# Mutating a minibinder against a Thermosulfurimonas protein

The target is a PD-(D/E)XK endonuclease-like domain-containing protein from Thermosulfurimonas.

Target sequence: MRVRIFQQRRALKVLGEMDRERVLGEMAHLALYFLPAFSGVREEVEEAVRRALALYPEPLTERETYFRELTEILFSALSLPAARPFFSPGLRDLREHPFVTVGENGPEGHRPDRIVFLPEGPVVLEYKLSGPSTEHEKQVREYLRGLSAIWGSPVRGYLFYLRPPELREVPL

Starting binder sequence: MTAEEFRVVVKTIDEVYKENLEITDLEEMAELKRREVRKVFEDFDEYREVIEIQINMVLIKMDYKR

This is the structural model for those sequences.
Amino acid sequence: MRVRIFQQRRALKVLGEMDRERVLGEMAHLALYFLPAFSGVREEVEEAVRRALALYPEPLTERETYFRELTEILFSALSLPAARPFFSPGLRDLREHPFVTVGENGPEGHRPDRIVFLPEGPVVLEYKLSGPSTEHEKQVREYLRGLSAIWGSPVRGYLFYLRPPELREVPL
Amino acid sequence: MTAEEFRVVVKTIDEVYKENLEITDLEEMAELKRREVRKVFEDFDEYREVIEIQINMVLIKMDYKR
């Protein structure tokens, strides 16, 4: 009896931790969707996180804990010097904007987290709360190939790891 | 829509842009693309959402002034 209860409690803890990480990741993407730019001001991140929490479709417990954790994660990530040019005020961007490519079975839909229009050209930026994976690079390369074909010019792409902050260019 | 049908749609959208570079009004260009796609793809209305996304992505580049 005690051994089964202990094992069940451990399993429930692991599932709760996985669910919390999923929720954090989804809210981080949603907050970044509400962030038009970042000028180094923490309140810009807090407002985006507040909007994400208000609009998150699942019930949440510990909303204040989520607010503080997300704000810290995103403020730290956005403060990375290499990331700052992609969030400069005044840049034109697209957030969660769909595009379509020719797949083997017809049109295939894609929805990059962010496309930023820099003077040197467009850049795809894909956020990840989890650690690096080869699947992440494949996803971004798919975006780069598709957008380059549509626009007839090179498109650069980055994985923006949020925790710990790292910006990693994906080669085509 | 099949991959071959979509390739024709994509090619048509690209050709309309390239052949009409003097058109600077985004909605005028978009309407011309719709018209030409309708000529080569009879099921336009069934697949309008997909076709409009493709038209939009090309127009976004125009507006950005590549």

Every structure and binding outcome here comes from computation, not measurement.

## Helix 3 and the binder's N-terminal end

Is the binder variant I60->P predicted to be affinity-enhancing, affinity-reducing or neutral?

Result: Strongly affinity-reducing. In helix 3, I60 rests against target L94, H97 and F117 and makes a backbone hydrogen bond to R92. Proline probably disrupts the helix, and the variant has no reliable placement. The starting design remains the parent sequence, which only an improvement replaces.

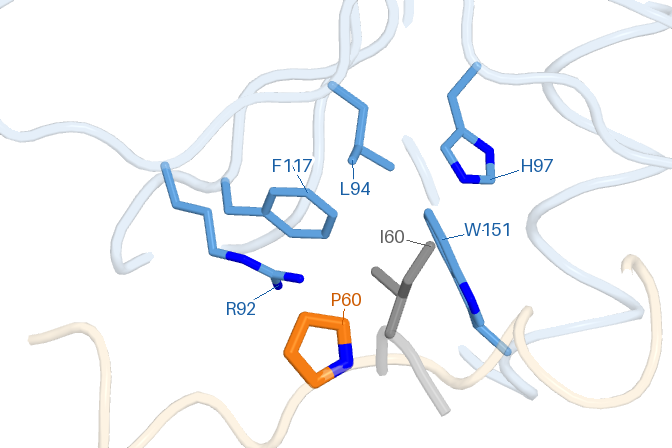
I60->P is overlaid on the parent's pose near target R92, L94, H97 and F117, with the old side chain gray, the new orange and target residues blue. In every panel, a dashed line is a polar contact in that particular model; only those that persist from model to model count as bonds in the text.

Is the target expected to be bound less tightly after M1->E?

Result: Yes, less tightly. The binder's loop residue M1 touches target P107, whereas glutamate finds no lasting partner, and binder F6 loses target T101. A charged side chain may suit the nonpolar proline ring poorly.

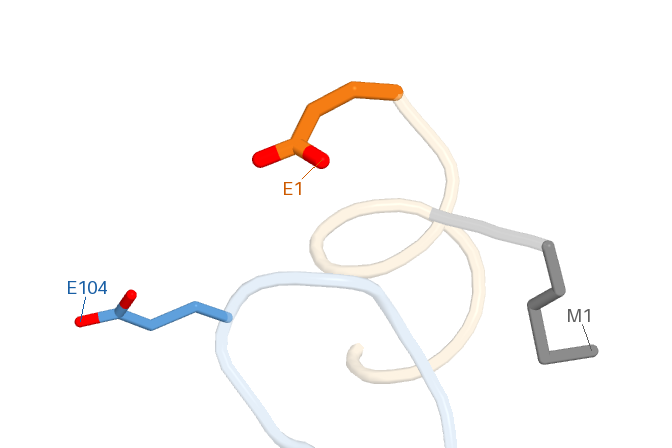
M1->E is shown near target E104, with the parent overlaid on the new pose.

Should F6->M with Y64->N be considered a predicted gain-of-binding variant?

Result: No, it loses heavily. In helix 1, F6 covers target V100, T101, V102 and P107. In helix 3, Y64 meets target F117 and hydrogen-bonds to the L118 backbone. With both rings gone the pose is uncertain, and neither mutation can be blamed alone.

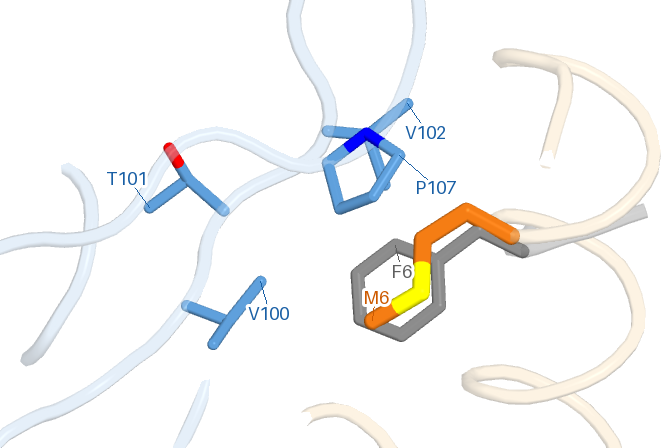
F6->M is shown with target V100, T101, V102 and P107.

Does modelled binding survive A3->I with I53->L intact?

Result: No, it weakens sharply. A3 in helix 1 grazes target residues V102 through G106, while I53 in helix 3 lies over target P98, F99 and V100. No dependable complex emerges. Crowding at position 3 or altered branching at 53 could be responsible.

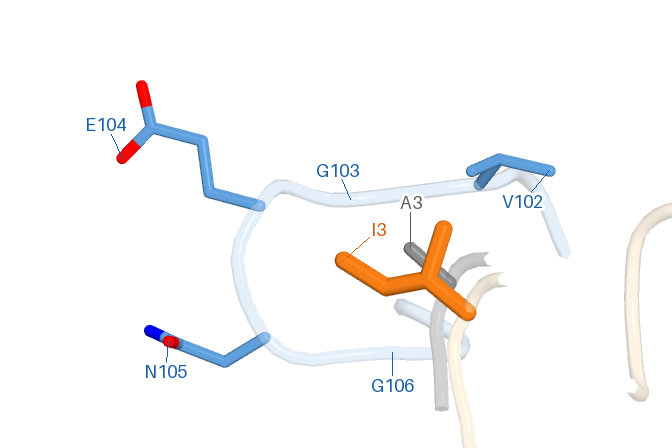
A3->I is shown beside target V102 through G106.

## Helices 1 and 3 against the target's strands

How is F6->Y with R7->E classified for predicted affinity?

Result: Affinity-reducing. Binder Y6 keeps target V100, V102 and P107 but loses T101, and its helix 1 neighbour E7 touches V102 as arginine does. The added hydroxyl or reversed charge may matter, but these similar contacts leave the cause open.

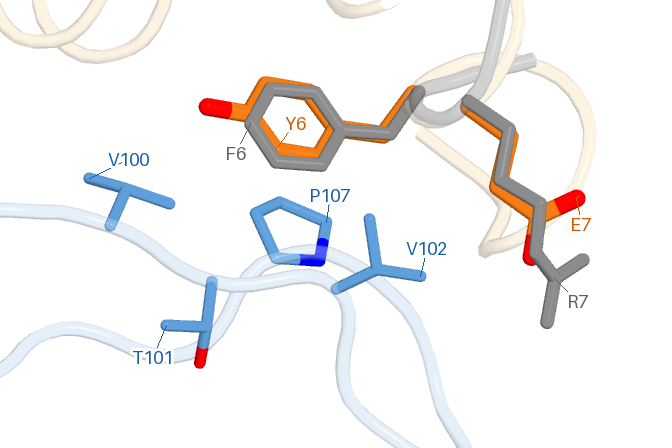
F6->Y and R7->E are shown with target V100, T101, V102 and P107.

Is the target predicted to be held less tightly after I53->Y with I60->N?

Result: Yes, far less tightly. The binder's I53 fits against target P98, F99 and V100, and its I60 against L94, H97 and F117. The variant cannot be placed reliably. Tyrosine may be too bulky for the first site, or asparagine too polar for the second.

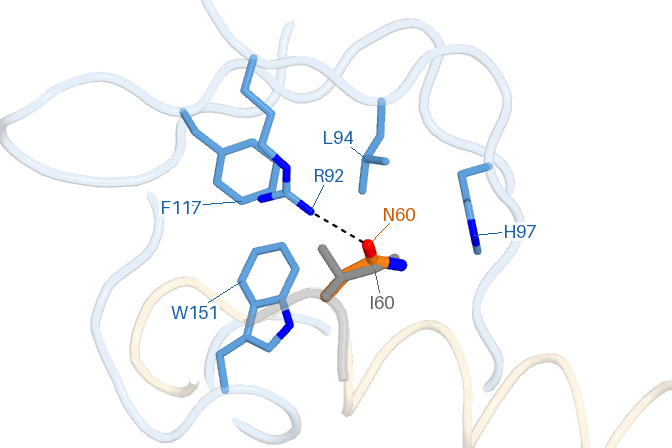
I60->N is shown with target R92, L94, H97, F117 and W151.

Does A3->V with F6->L count as a computed gain in binding?

Result: No, it is a large loss. The pair adds bulk beside the target's G103 to G106 loop and removes the ring lying over V100, V102 and P107. Either change could explain why no convincing pose appears.

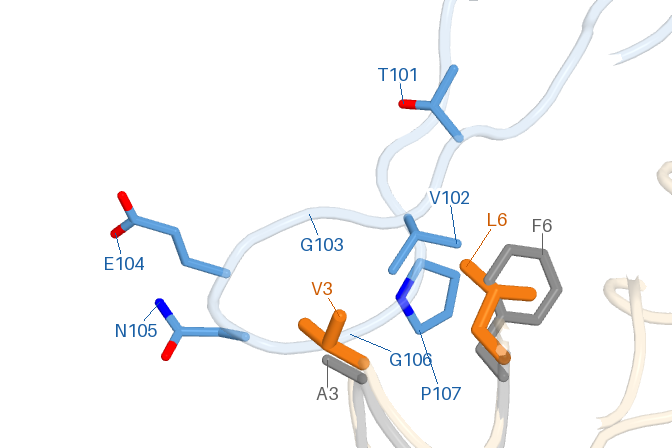
F6->L and A3->V are overlaid on the parent's pose beside target T101 through P107.

Does predicted binding come through I60->Y intact?

Result: No, it weakens. Binder Y60 keeps target L94 and H97 and hydrogen-bonds to the latter, while binder Y64 gains target P122. However, position 60 gives up target F117 and the backbone bond to R92, suggesting that compact isoleucine fits better.

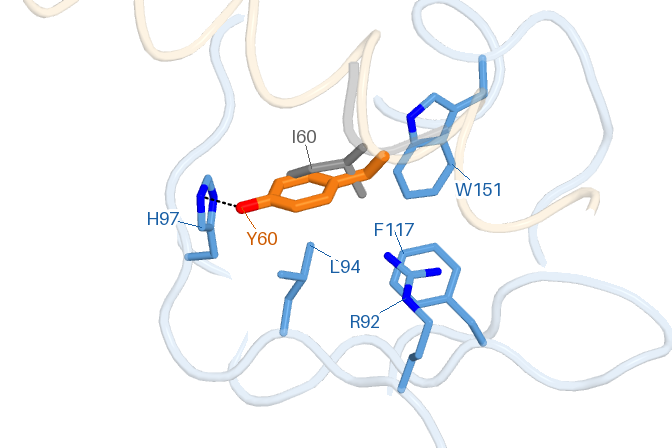
I60->Y is shown with target R92, L94, H97, F117 and W151.

Is I53->Y with M57->N expected to enhance affinity, reduce it or leave it unchanged?

Result: It reduces it greatly. In helix 3, M57 lies against target F99 and W151, with a backbone hydrogen bond to the latter. The variant's placement is unreliable. Short, polar asparagine may serve these rings poorly, or binder Y53 may crowd target P98 through V100.

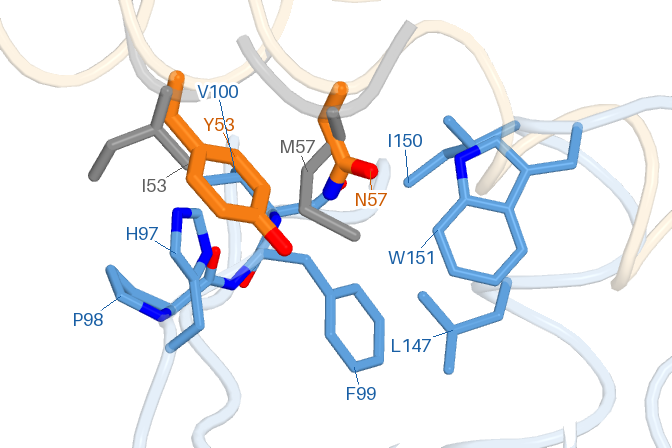
M57->N and I53->Y are overlaid on the parent's pose near target P98, F99, V100 and W151.

Will modelled binding be looser after F6->W?

Result: No, about equally tight. Binder W6 retains target V100, V102 and P107 without T101, and binder M57 picks up target H97. The site seems to accept a larger ring, and the T101 contact appears dispensable. The parent sequence keeps F6.

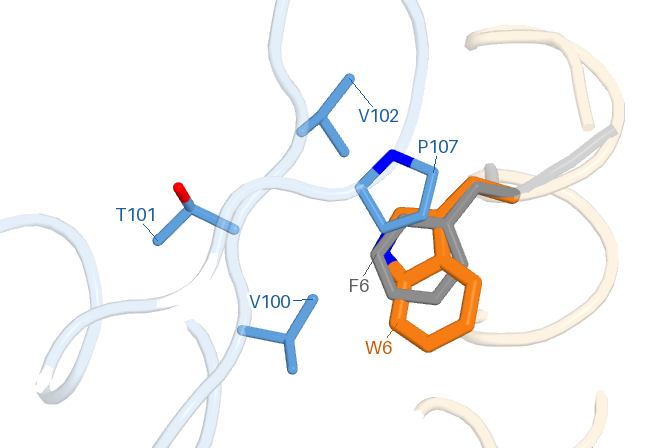
F6->W is shown with target V100, T101, V102 and P107.

Should R7->Y be considered a predicted gain-of-binding variant?

Result: No, it loses binding. Binder R7 leans on target V102, which tyrosine only brushes, and binder I60 loses target F117. A flexible chain may reach V102 more easily than a rigid ring.

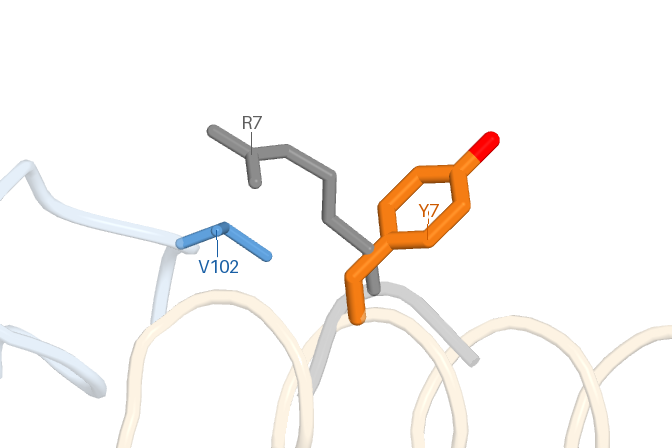
R7->Y is shown beside target V102.

## The target's I150 and W151 helix and nearby strands

Does computed binding survive Q54->Y intact?

Result: Yes, and it improves greatly. Q54 in helix 3 hardly reaches target V100 and I150, whereas tyrosine settles against both, and binder M57 gains target H97. The ring probably fills a nonpolar gap between the target's strand and helix. This variant becomes the parent sequence.

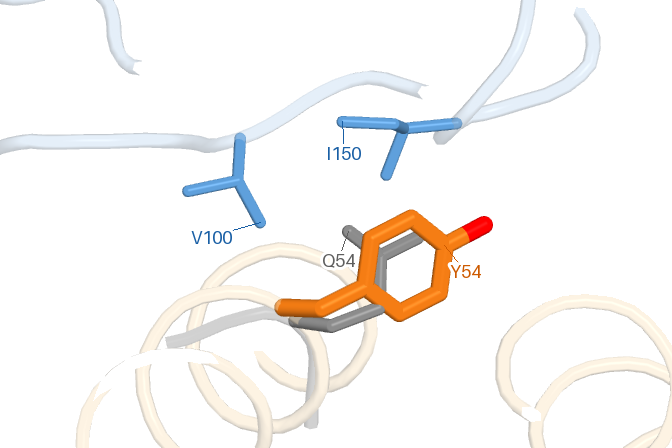
Q54->Y is shown with target V100 and I150.

Is V10->F with M57->F predicted to be affinity-enhancing, affinity-reducing or neutral?

Result: Strongly affinity-reducing. In the parent, V10 of helix 1 touches target V102, and M57 nestles among target L94, H97, F99, L147, I150 and W151. The variant has no trustworthy pose, perhaps because a rigid ring overfills one or both sites.

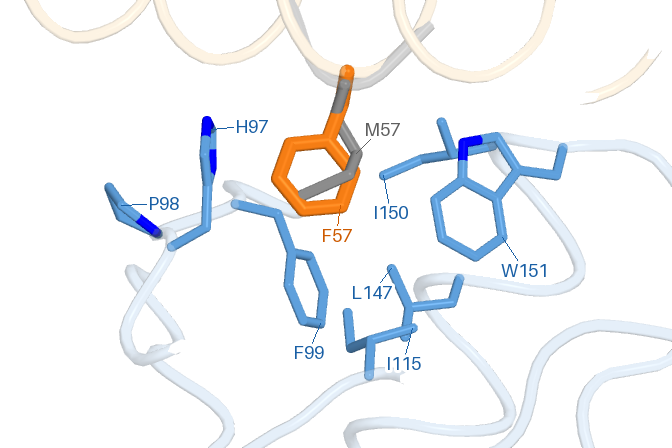
M57->F is shown with target H97, F99, L147, I150 and W151.

Is the target expected to be bound less tightly after Y64->H?

Result: No, about equally tightly. Binder H64 still meets target F117 but lacks the hydrogen bond to the L118 backbone, which suggests that this bond contributes little. The parent sequence keeps Y64.

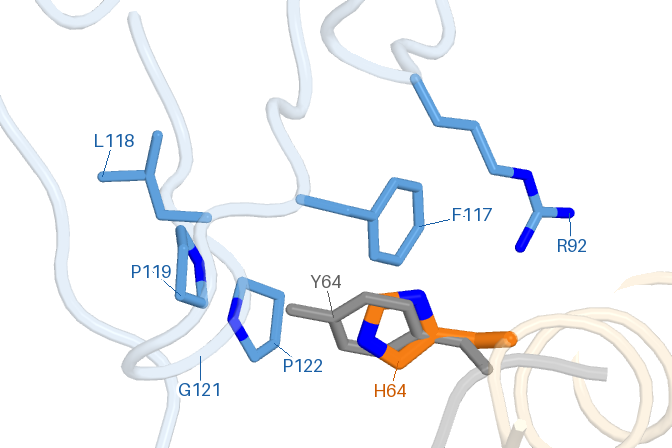
Y64->H is shown with target F117, L118, P119 and P122.

Does N56->D with K61->L count as a predicted gain in binding?

Result: Yes, it gains binding. Both positions lie in helix 3. N56 has no stable partner, while D56 hydrogen-bonds to target H97. K61 touches target W151 and hydrogen-bonds to S153, while L61 sits against F117, I150 and W151, a nonpolar patch that plausibly prefers leucine.

Binder Y64 and K65 also reach target W151, with K65 bonding to its backbone, as binder M57 lets go of H97 and W151. Neither mutation can take the credit alone, and both enter the parent sequence.

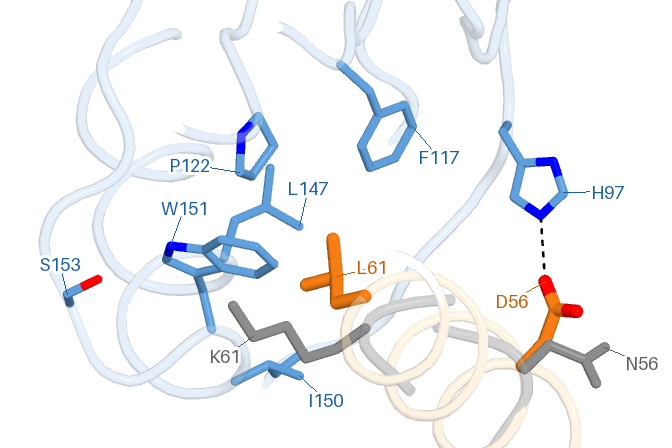
K61->L and N56->D are shown with target H97, F117, I150, W151 and S153.

Does modelled binding stay intact after V58->F with Y64->H?

Result: Yes, it is about unchanged. In helix 3, F58 touches target I150 as valine does, and H64 preserves tyrosine's contacts with target F117, W151 and the L118 backbone. Binder M62 gains I150 without evident benefit. Neither mutation is kept.

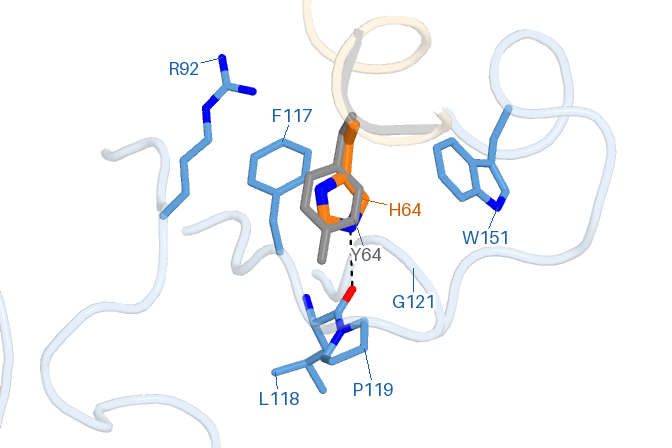
Y64->H is shown with target F117, L118, P119 and W151.

How is F6->N with D63->S classified for predicted affinity?

Result: Strongly affinity-reducing. The binder loses both its ring over target V100, T101, V102 and P107 and the helix 3 carboxylate that forms a salt bridge with target R92. No reliable pose remains, and the two effects cannot be separated.

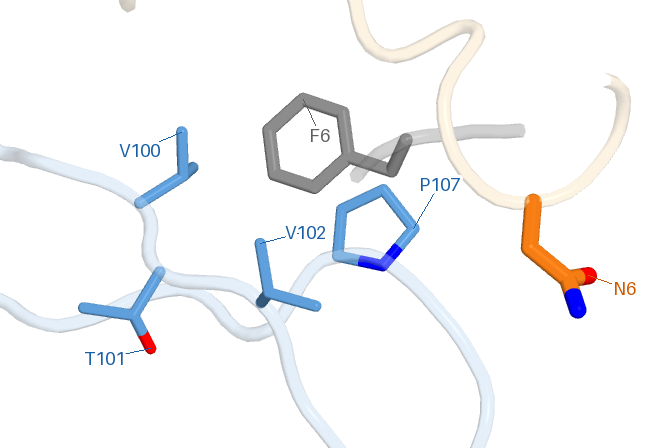
F6->N is overlaid on the parent's pose with target V100, T101, V102 and P107.

## The whole interface

The best design carries Q54->Y, N56->D and K61->L. It is predicted to bind far better than the starting design, with a confidently modelled interface.

Final binder sequence: MTAEEFRVVVKTIDEVYKENLEITDLEEMAELKRREVRKVFEDFDEYREVIEIYIDMVLILMDYKR

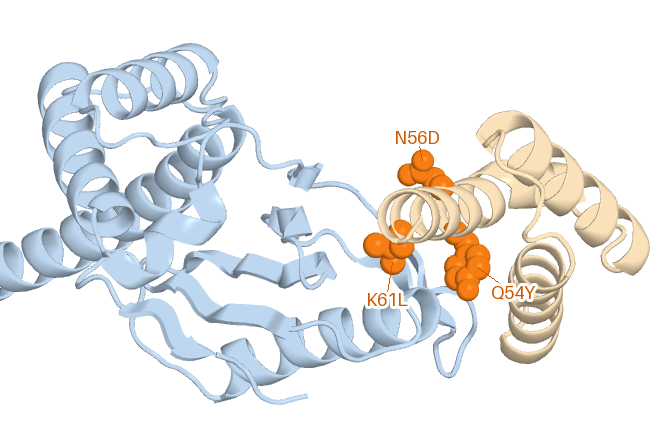
The final complex shows the target in pale blue, the binder in pale orange and the mutated side chains as orange spheres.

What does this target want from a binder?

The predictions favor a largely nonpolar face on helix 3. The clearest gain is tyrosine at binder position 54, spanning target V100 and I150. Around it, binder V50, I53, M57 and I60 supply aliphatic packing against the target's strands. Leucine at 61, facing target F117, I150 and W151, is favored together with aspartate at 56, which bonds to target H97. Binder D63 pairs with target R92, though its separate value is untested, and position 64 accepts tyrosine or histidine.

At the binder's other end, the predictions favor phenylalanine or tryptophan at 6, over target V100, V102 and P107, with M1 and R7 retained.

They disfavor proline or tyrosine at 60, glutamate at 1 and tyrosine at 7. Nonaromatic residues at 6, larger ones at 3 or 10, and replacements for I53 or M57 also call for caution, although that evidence comes only from paired mutations.